# A minibinder against a Lysobacter DUF6968 protein

This site on the DUF6968 domain-containing protein from Lysobacter posed a mixed chemical problem. A largely nonpolar helix face ended in polar and charged side chains, and beside it lay strands offering histidines, acids and backbone hydrogen bonds. An 82-residue helical minibinder had to fit both surfaces. All structures and binding outcomes here were computed predictions, and none was measured.

Target sequence: MWLAERRLRRVAADGSVATVRVRIGQPRTHRDDCVCAVELDSGSGPASRHEIHGVDAWQAIVLAMGFARAMLQAQLRQGHRLLWPDDDEPYALDDLFPSAK

Starting binder: SNLSPEEKFKLLKKLAEEAETAREHNLAREIANKLGEKEEHKKKAVEIVKKALKDGKASVSYAAQLVANFAPDAAQEIVKEN

Predicted complex (target, then binder):
Amino acid sequence: MWLAERRLRRVAADGSVATVRVRIGQPRTHRDDCVCAVELDSGSGPASRHEIHGVDAWQAIVLAMGFARAMLQAQLRQGHRLLWPDDDEPYALDDLFPSAK
Amino acid sequence: SNLSPEEKFKLLKKLAEEAETAREHNLAREIANKLGEKEEHKKKAVEIVKKALKDGKASVSYAAQLVANFAPDAAQEIVKEN
């Protein structure tokens, strides 16, 4: 079961466009810990799925968001652009994953 | 704690290969991130994690998580190659 999904348009250097979907799963108990799934679906090939362990549901979600951010950061470092689904404005990852301070 | 870099590498190897609980995962990430703060230690930290993965002792997801904050390109490589 997914708690949230974020949809983005990814534009490669050659102009090709793909829809990227990032999904955060409902945290679930595993023994004395919690597990939260992250799925990254780039639209080319199978989605990658990762289980993130936290001491509780809150931490599992936070770590899952952090991992999603790192995976998107890697794509930006490869020269891809990430855009809102419905406009051509690029944005920084901190707009997608703001830090509370 | 005040571990030397060499002690941190040994602990990272142990936790990459043997961690089971969230507390152990947290400690592994903490040690890896601390090593990843310095460029001179980053490459070896990544090599330790990739070795644990190659030896079948760390899952793809866990290995990628250990390096994601300081080496996102390596984390993506780990995911893509497996």

Below, target residues are labelled as such, and all others belong to the binder. At the start, binder helix 2 set A22 against target D33, G54 and V55, and H25 against target H53. N26 hydrogen-bonded to target Q59, and R29 lay on target L63. Helix 4 spanned target H50 and F67, while helix 5 followed the target helix toward target R77 and Q78. Each design was made from, and compared with, the best so far, called the incumbent.

1. Following T21Y/S61Q/Q65L/A75L, the binder was predicted to bind far less tightly. S61 had hydrogen-bonded to target H50 and Q65 to the backbone of target E51, while T21 and A75 only grazed the target. A leucine side chain cannot form such a bond, but the variant had no reliable pose from which to assign blame.

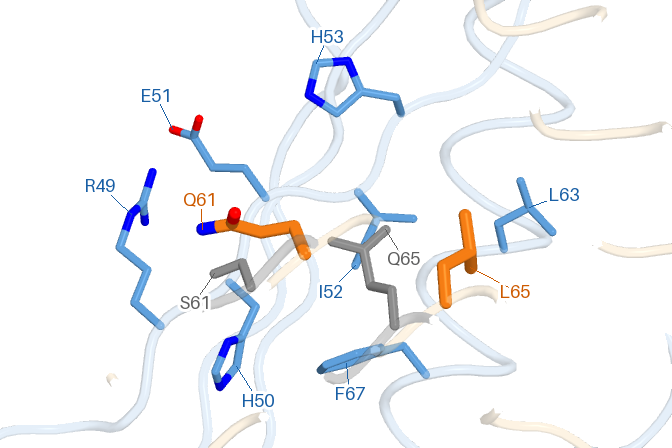
Q65L and S61Q near target H50, E51 and F67, with old side chains gray, new ones orange and target residues blue. Only one of the repeated predictions is pictured each time, with dashes for its possible hydrogen bonds; the text counts only contacts that most of the models share.

2. Engineered into the incumbent, A19G/Q76Y/V79I/K80E tightened predicted binding, and all four mutations were carried forward. I79 kept the valine's contacts with target H50 and M71 and also reached target F67. Y76 lay against target A74 and Q75, giving up the glutamine's contact with target M71 and hydrogen bond to target Q78. G19 and E80 made no lasting contact, and P72 left target Q73. Fuller nonpolar packing by helix 5 may have helped, although no mutation was isolated.

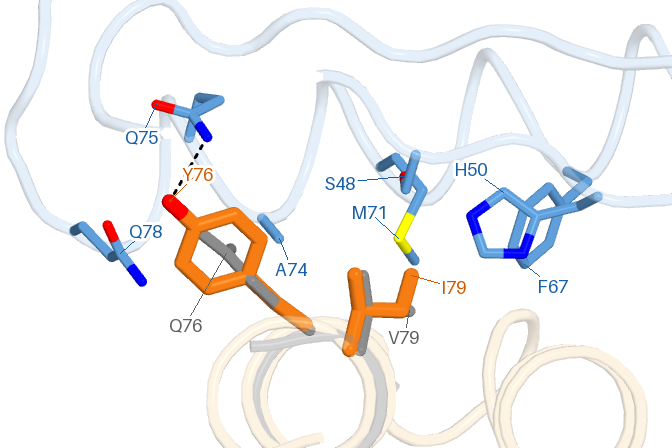
Q76Y and V79I with target H50, F67, M71, A74 and Q75.

3. The S61H/Y76H/I79Q/E80V variant seemed, as modelled, to bind far less strongly than the incumbent. Its placement was uncertain. A polar glutamine may have suited target F67 and M71 poorly, and a histidine may have crowded target H50 where the serine had fitted.

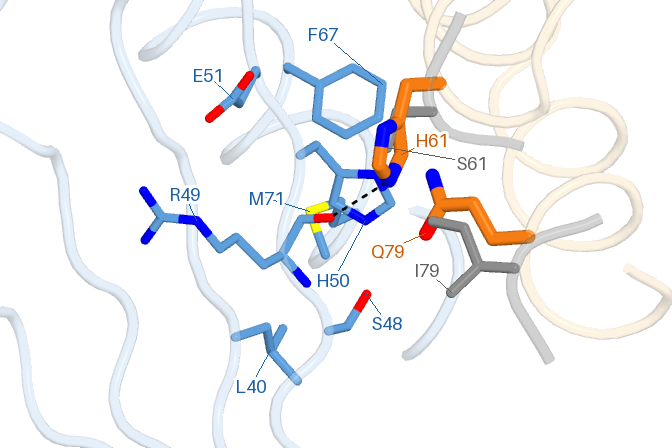
I79Q and S61H near target H50, F67 and M71.

4. Following S61D/A68P, binding was expected to be much weaker. D61 still hydrogen-bonded to target H50 and added a bond to the backbone of target E51, but P68 lost the alanine's contact with target F67. Proline lacks the amide hydrogen that a helix needs, so distortion of helix 4 was a plausible cause.

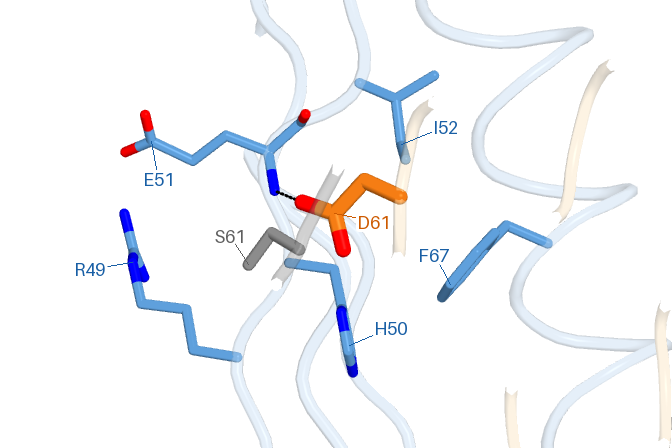
S61D beside target H50 and E51.

5. The D73E mutation preserved predicted binding and was not adopted. Either acid rested against target R77 and formed a salt bridge with it, suggesting that chain length mattered little. New contacts of P72 with target Q73 and R77, and of Y76 with target M71, brought no evident benefit.

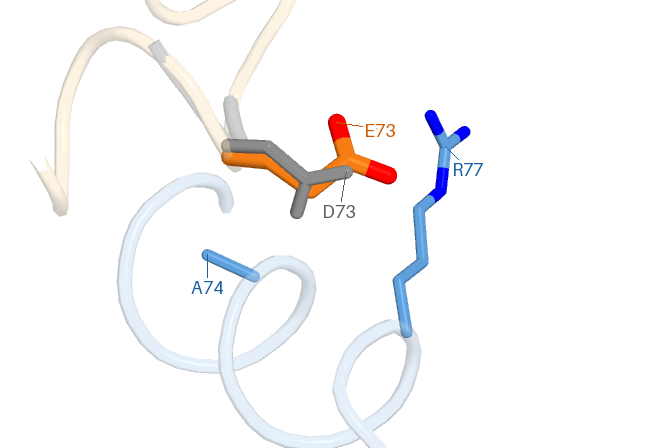
D73E with target A74 and R77.

6. The E80K variant appeared in the prediction to bind about as strongly as the incumbent. Neither side chain held a steady contact with the target, which probably explained why reversing the charge was tolerated. E80 stayed.

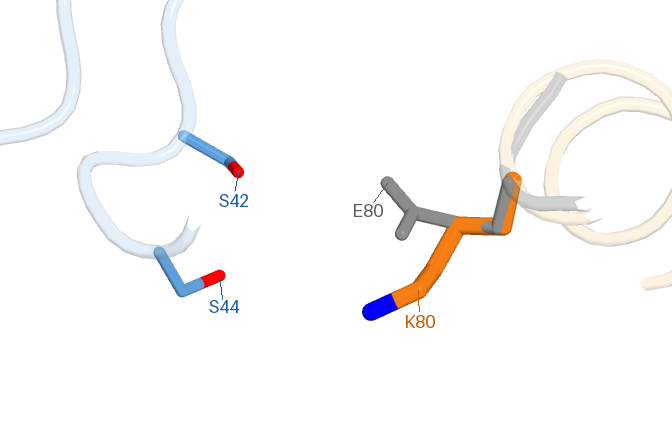
E80K with target S42 and S44.

7. With E20K/N26T/S61E/D73V, the binder was predicted to bind far less tightly. V73 could not keep the salt bridge to target R77. T26 and E61 retained the hydrogen bonds to target Q59 and H50, respectively, and E61 also reached target I52 and F67. However, A22 and H25 came away from target H53, Q65 left target I52, and K20 made no stable contact. The longer residue at 61 may have pushed the binder off the strand.

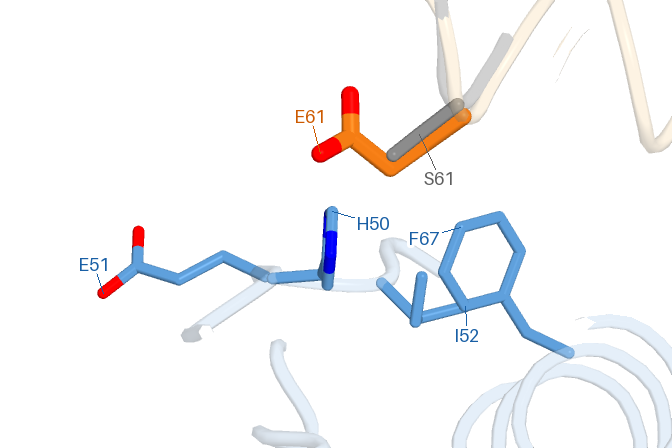
S61E near target H50, I52 and F67, with the old binder laid onto the new pose.

8. Introduced together, N26L/R29L/D73Q/Y76N greatly loosened computed binding. No dependable pose emerged. The mutations removed the groups that had bonded to target Q59 and R77, the arginine on target L63 and the ring on target A74, and any of these losses could have contributed.

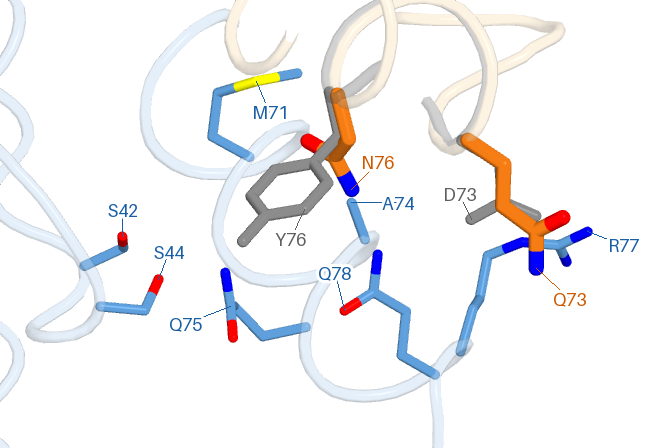
Y76N and D73Q near target A74, Q75 and R77, with the variant laid onto the earlier pose.

9. The N26D/E80H variant seemed, as modelled, to bind less strongly. D26 kept the hydrogen bond to target Q59, and position 80 remained out of contact, so the contacts did not explain the decline. One possibility was the cost of partly burying a charge at 26.

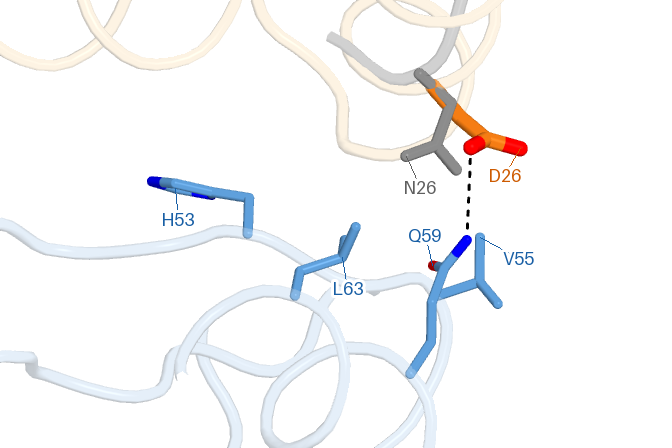
N26D with target V55, Q59 and L63.

10. Following R23F/S61T/Y76M/I79N, predicted binding fell steeply. The variant could not be placed with confidence. R23 had only brushed target V55, whereas S61, Y76 and I79 had all been seated in the interface. Asparagine was probably a poor substitute for isoleucine against target F67 and M71, though its effect was not separated from the others.

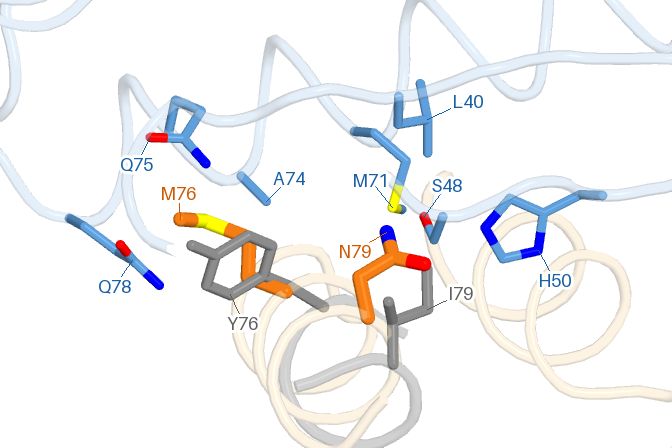
Y76M and I79N near target H50, M71 and A74, with the variant laid onto the earlier pose.

11. Built into the incumbent, A22I/I79V sharply loosened predicted binding. I22 still touched target D33, H53, G54 and V55, but its backbone hydrogen bond to target D33 was gone. V79 kept target H50 while losing target F67 and M71. H25 also stopped packing against target H53, as did S61 against target H50. Extra bulk at 22 may have propped the surfaces apart while the shorter residue at 79 left a gap.

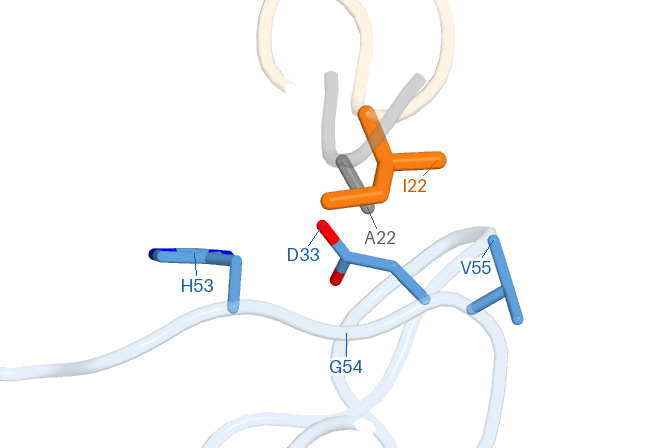
A22I against target D33, H53, G54 and V55.

12. The N26Q/S61Y/P72Y/Y76F variant appeared far weaker than the incumbent in the prediction. Large rings replaced the compact residues that had met target H50 and A74, which might have caused crowding. Without a trustworthy pose, that remained conjecture.

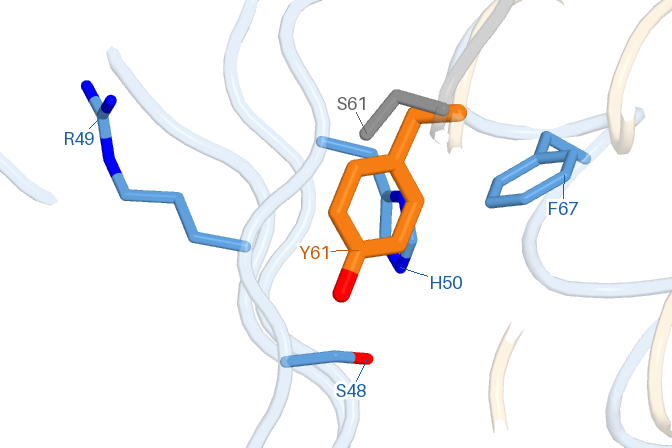
S61Y near target H50 and F67, with the variant laid onto the earlier pose.

13. Following T21Y/N26H, the binder was expected to bind about as tightly as the incumbent, which was retained. Where the loop threonine had grazed target D33, Y21 lay across target R31, D32 and D33 and hydrogen-bonded to the arginine. H26 lost the bond to target Q59, R29 left target L63, and Q65 left target I52. Gains and losses may have cancelled.

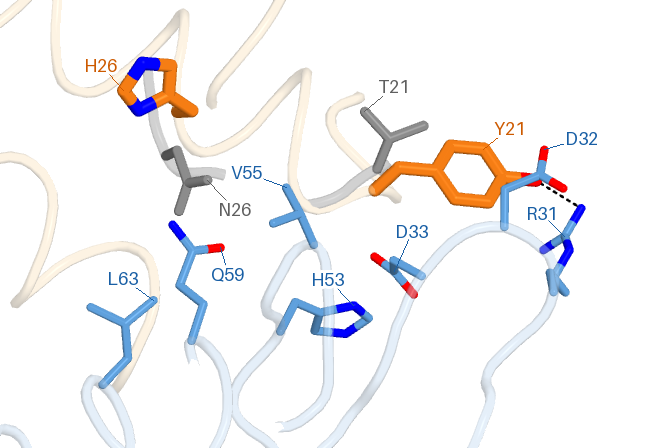
T21Y and N26H with target R31, D32, D33 and Q59.

14. Engineered into the incumbent, D55E/Q65M tightened modelled binding, and both mutations were kept. Position 55 had no steady target contact before or after, making M65 the likelier cause. It gave up target I52 and the bond to the backbone of target E51, and settled against target L63 and F67. A flexible, nonpolar side chain plausibly matched this helix face better than an amide did.

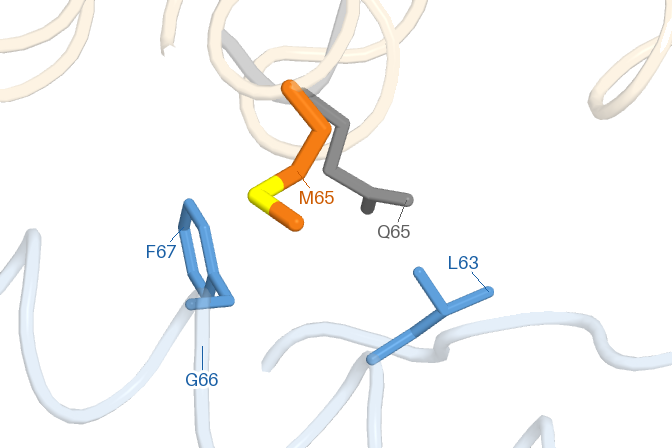
Q65M with target L63, G66 and F67, with the old binder laid onto the new pose.

15. The A45V/A74E/Y76L/I79L variant was computed to bind far less strongly. In the new incumbent, helix 5 sat differently, with Y76 on target A70, Q73 and R77, and I79 on target F67, A70, M71 and A74. L79 kept only target F67 and A70, and L76 exchanged target A70 for target A74. Positions 45 and 74 made no target contact, though they could have affected the binder's fold. Nonpolar character alone apparently did not ensure a fit.

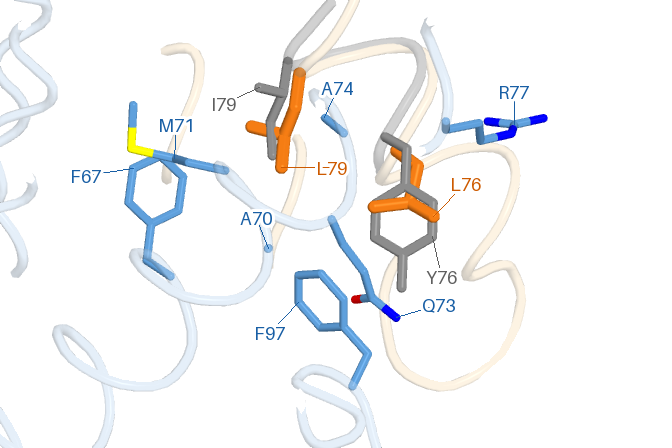
I79L and Y76L along target F67, A70, M71, A74 and R77.

16. Following I79M, the binder was predicted to bind less tightly. Methionine held target F67, A70 and M71 but lost target A74, and E80 no longer rested on target R77. As a lone mutation, it suggested that the compact, branched shape of isoleucine filled this spot better than a flexible chain.

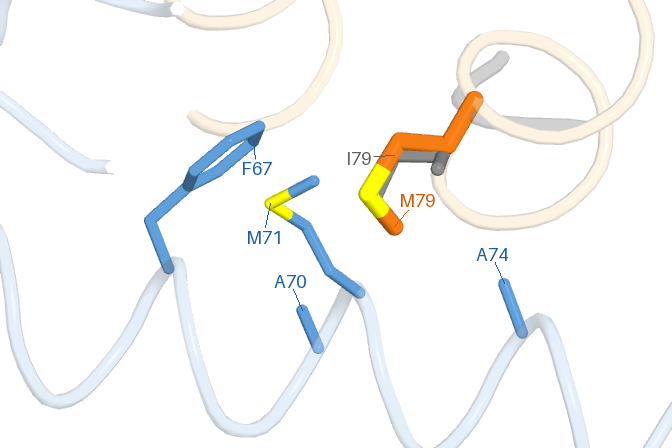
I79M with target F67, A70, M71 and A74.

17. Placed in the incumbent, E20K preserved computed binding and was not kept. Both side chains only skimmed target D33 and H53, so the charge at this loop position seemed to matter little.

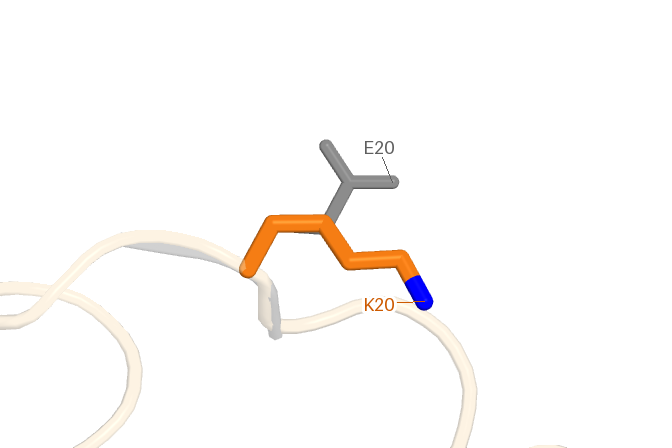
E20K, with no target residue close enough to be drawn.

18. The E24D variant seemed, as modelled, to bind about as strongly as the incumbent. Neither acid engaged the target from this position in helix 2, and E24 remained.

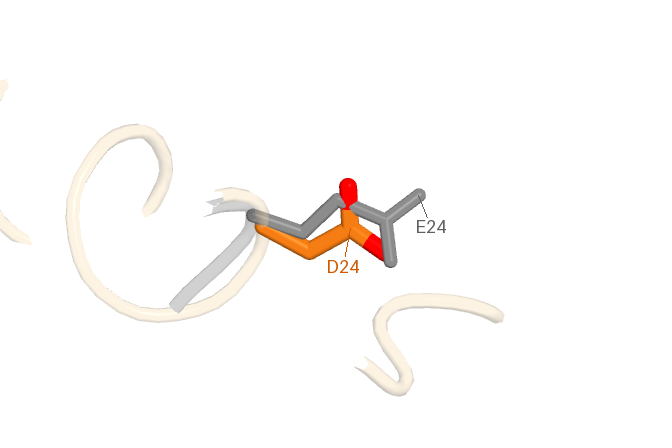
E24D, with no target residue near enough to show.

19. Following A68L, the binder was predicted to bind more tightly, and the mutation was adopted. A68, once against target F67, had no steady contact in the incumbent, whereas leucine reached target A70. The larger side chain probably filled space over that small residue while remaining well suited to helix 4.

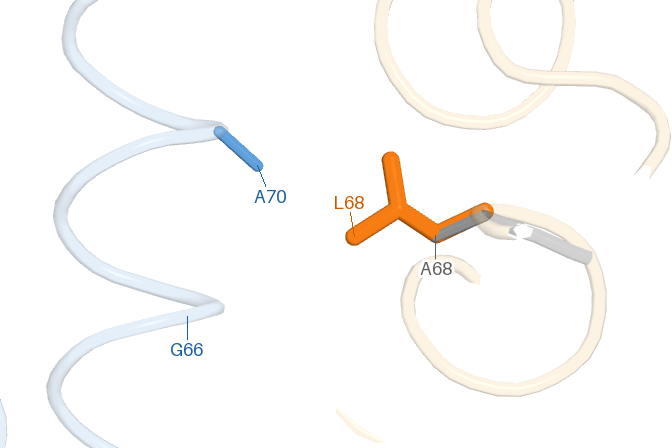
A68L beside target G66 and A70.

Design 19 was the best overall, carrying A19G/D55E/Q65M/A68L/Q76Y/V79I/K80E. It was predicted to bind far better than the starting binder, with a confidently modelled interface.

Final binder: SNLSPEEKFKLLKKLAEEGETAREHNLAREIANKLGEKEEHKKKAVEIVKKALKEGKASVSYAAMLVLNFAPDAAYEIIEEN

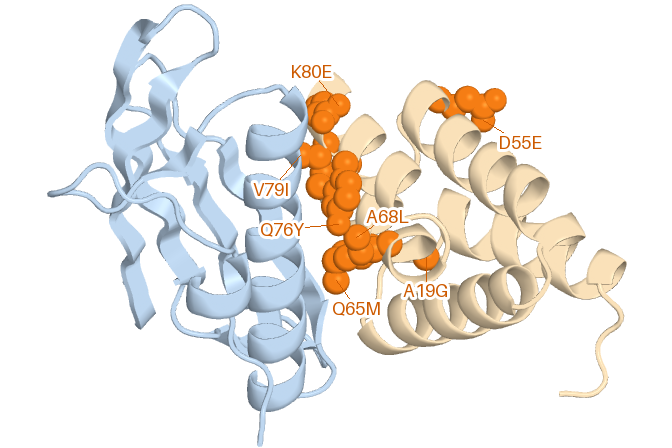
The whole final complex, with the target pale blue, the binder pale orange and side chains that differ from the start as orange spheres.

The predictions favored a binder that covered the target helix with well-fitted nonpolar side chains: methionine at 65 on target L63 and F67, leucine at 68 on target A70, and isoleucine at 79 across target F67, A70, M71 and A74. Single mutations supported the choices at 68 and 79. Toward the polar end of that helix, tyrosine at 76 covered target A70, Q73, A74 and R77, and acids at 73 and 80 formed salt bridges with target R77. Either acid served at 73, and the charge at 80 was varied only before its bridge appeared.

Against the strands, the predictions favored keeping alanine at 22, with its backbone bond to target D33, and serine at 61, which finally packed against target H50 and F67. H25 on target H53, N26 bonded to target Q59, R29 on target L63 and V60 on target H50 completed the interface. The clearest change to avoid was methionine at 79. Shorter or polar residues or leucine at 79, larger residues at 22 or 61, aspartate at 26, proline at 68 and loss of the acid at 73 also accompanied weaker predicted binding, but always alongside other mutations.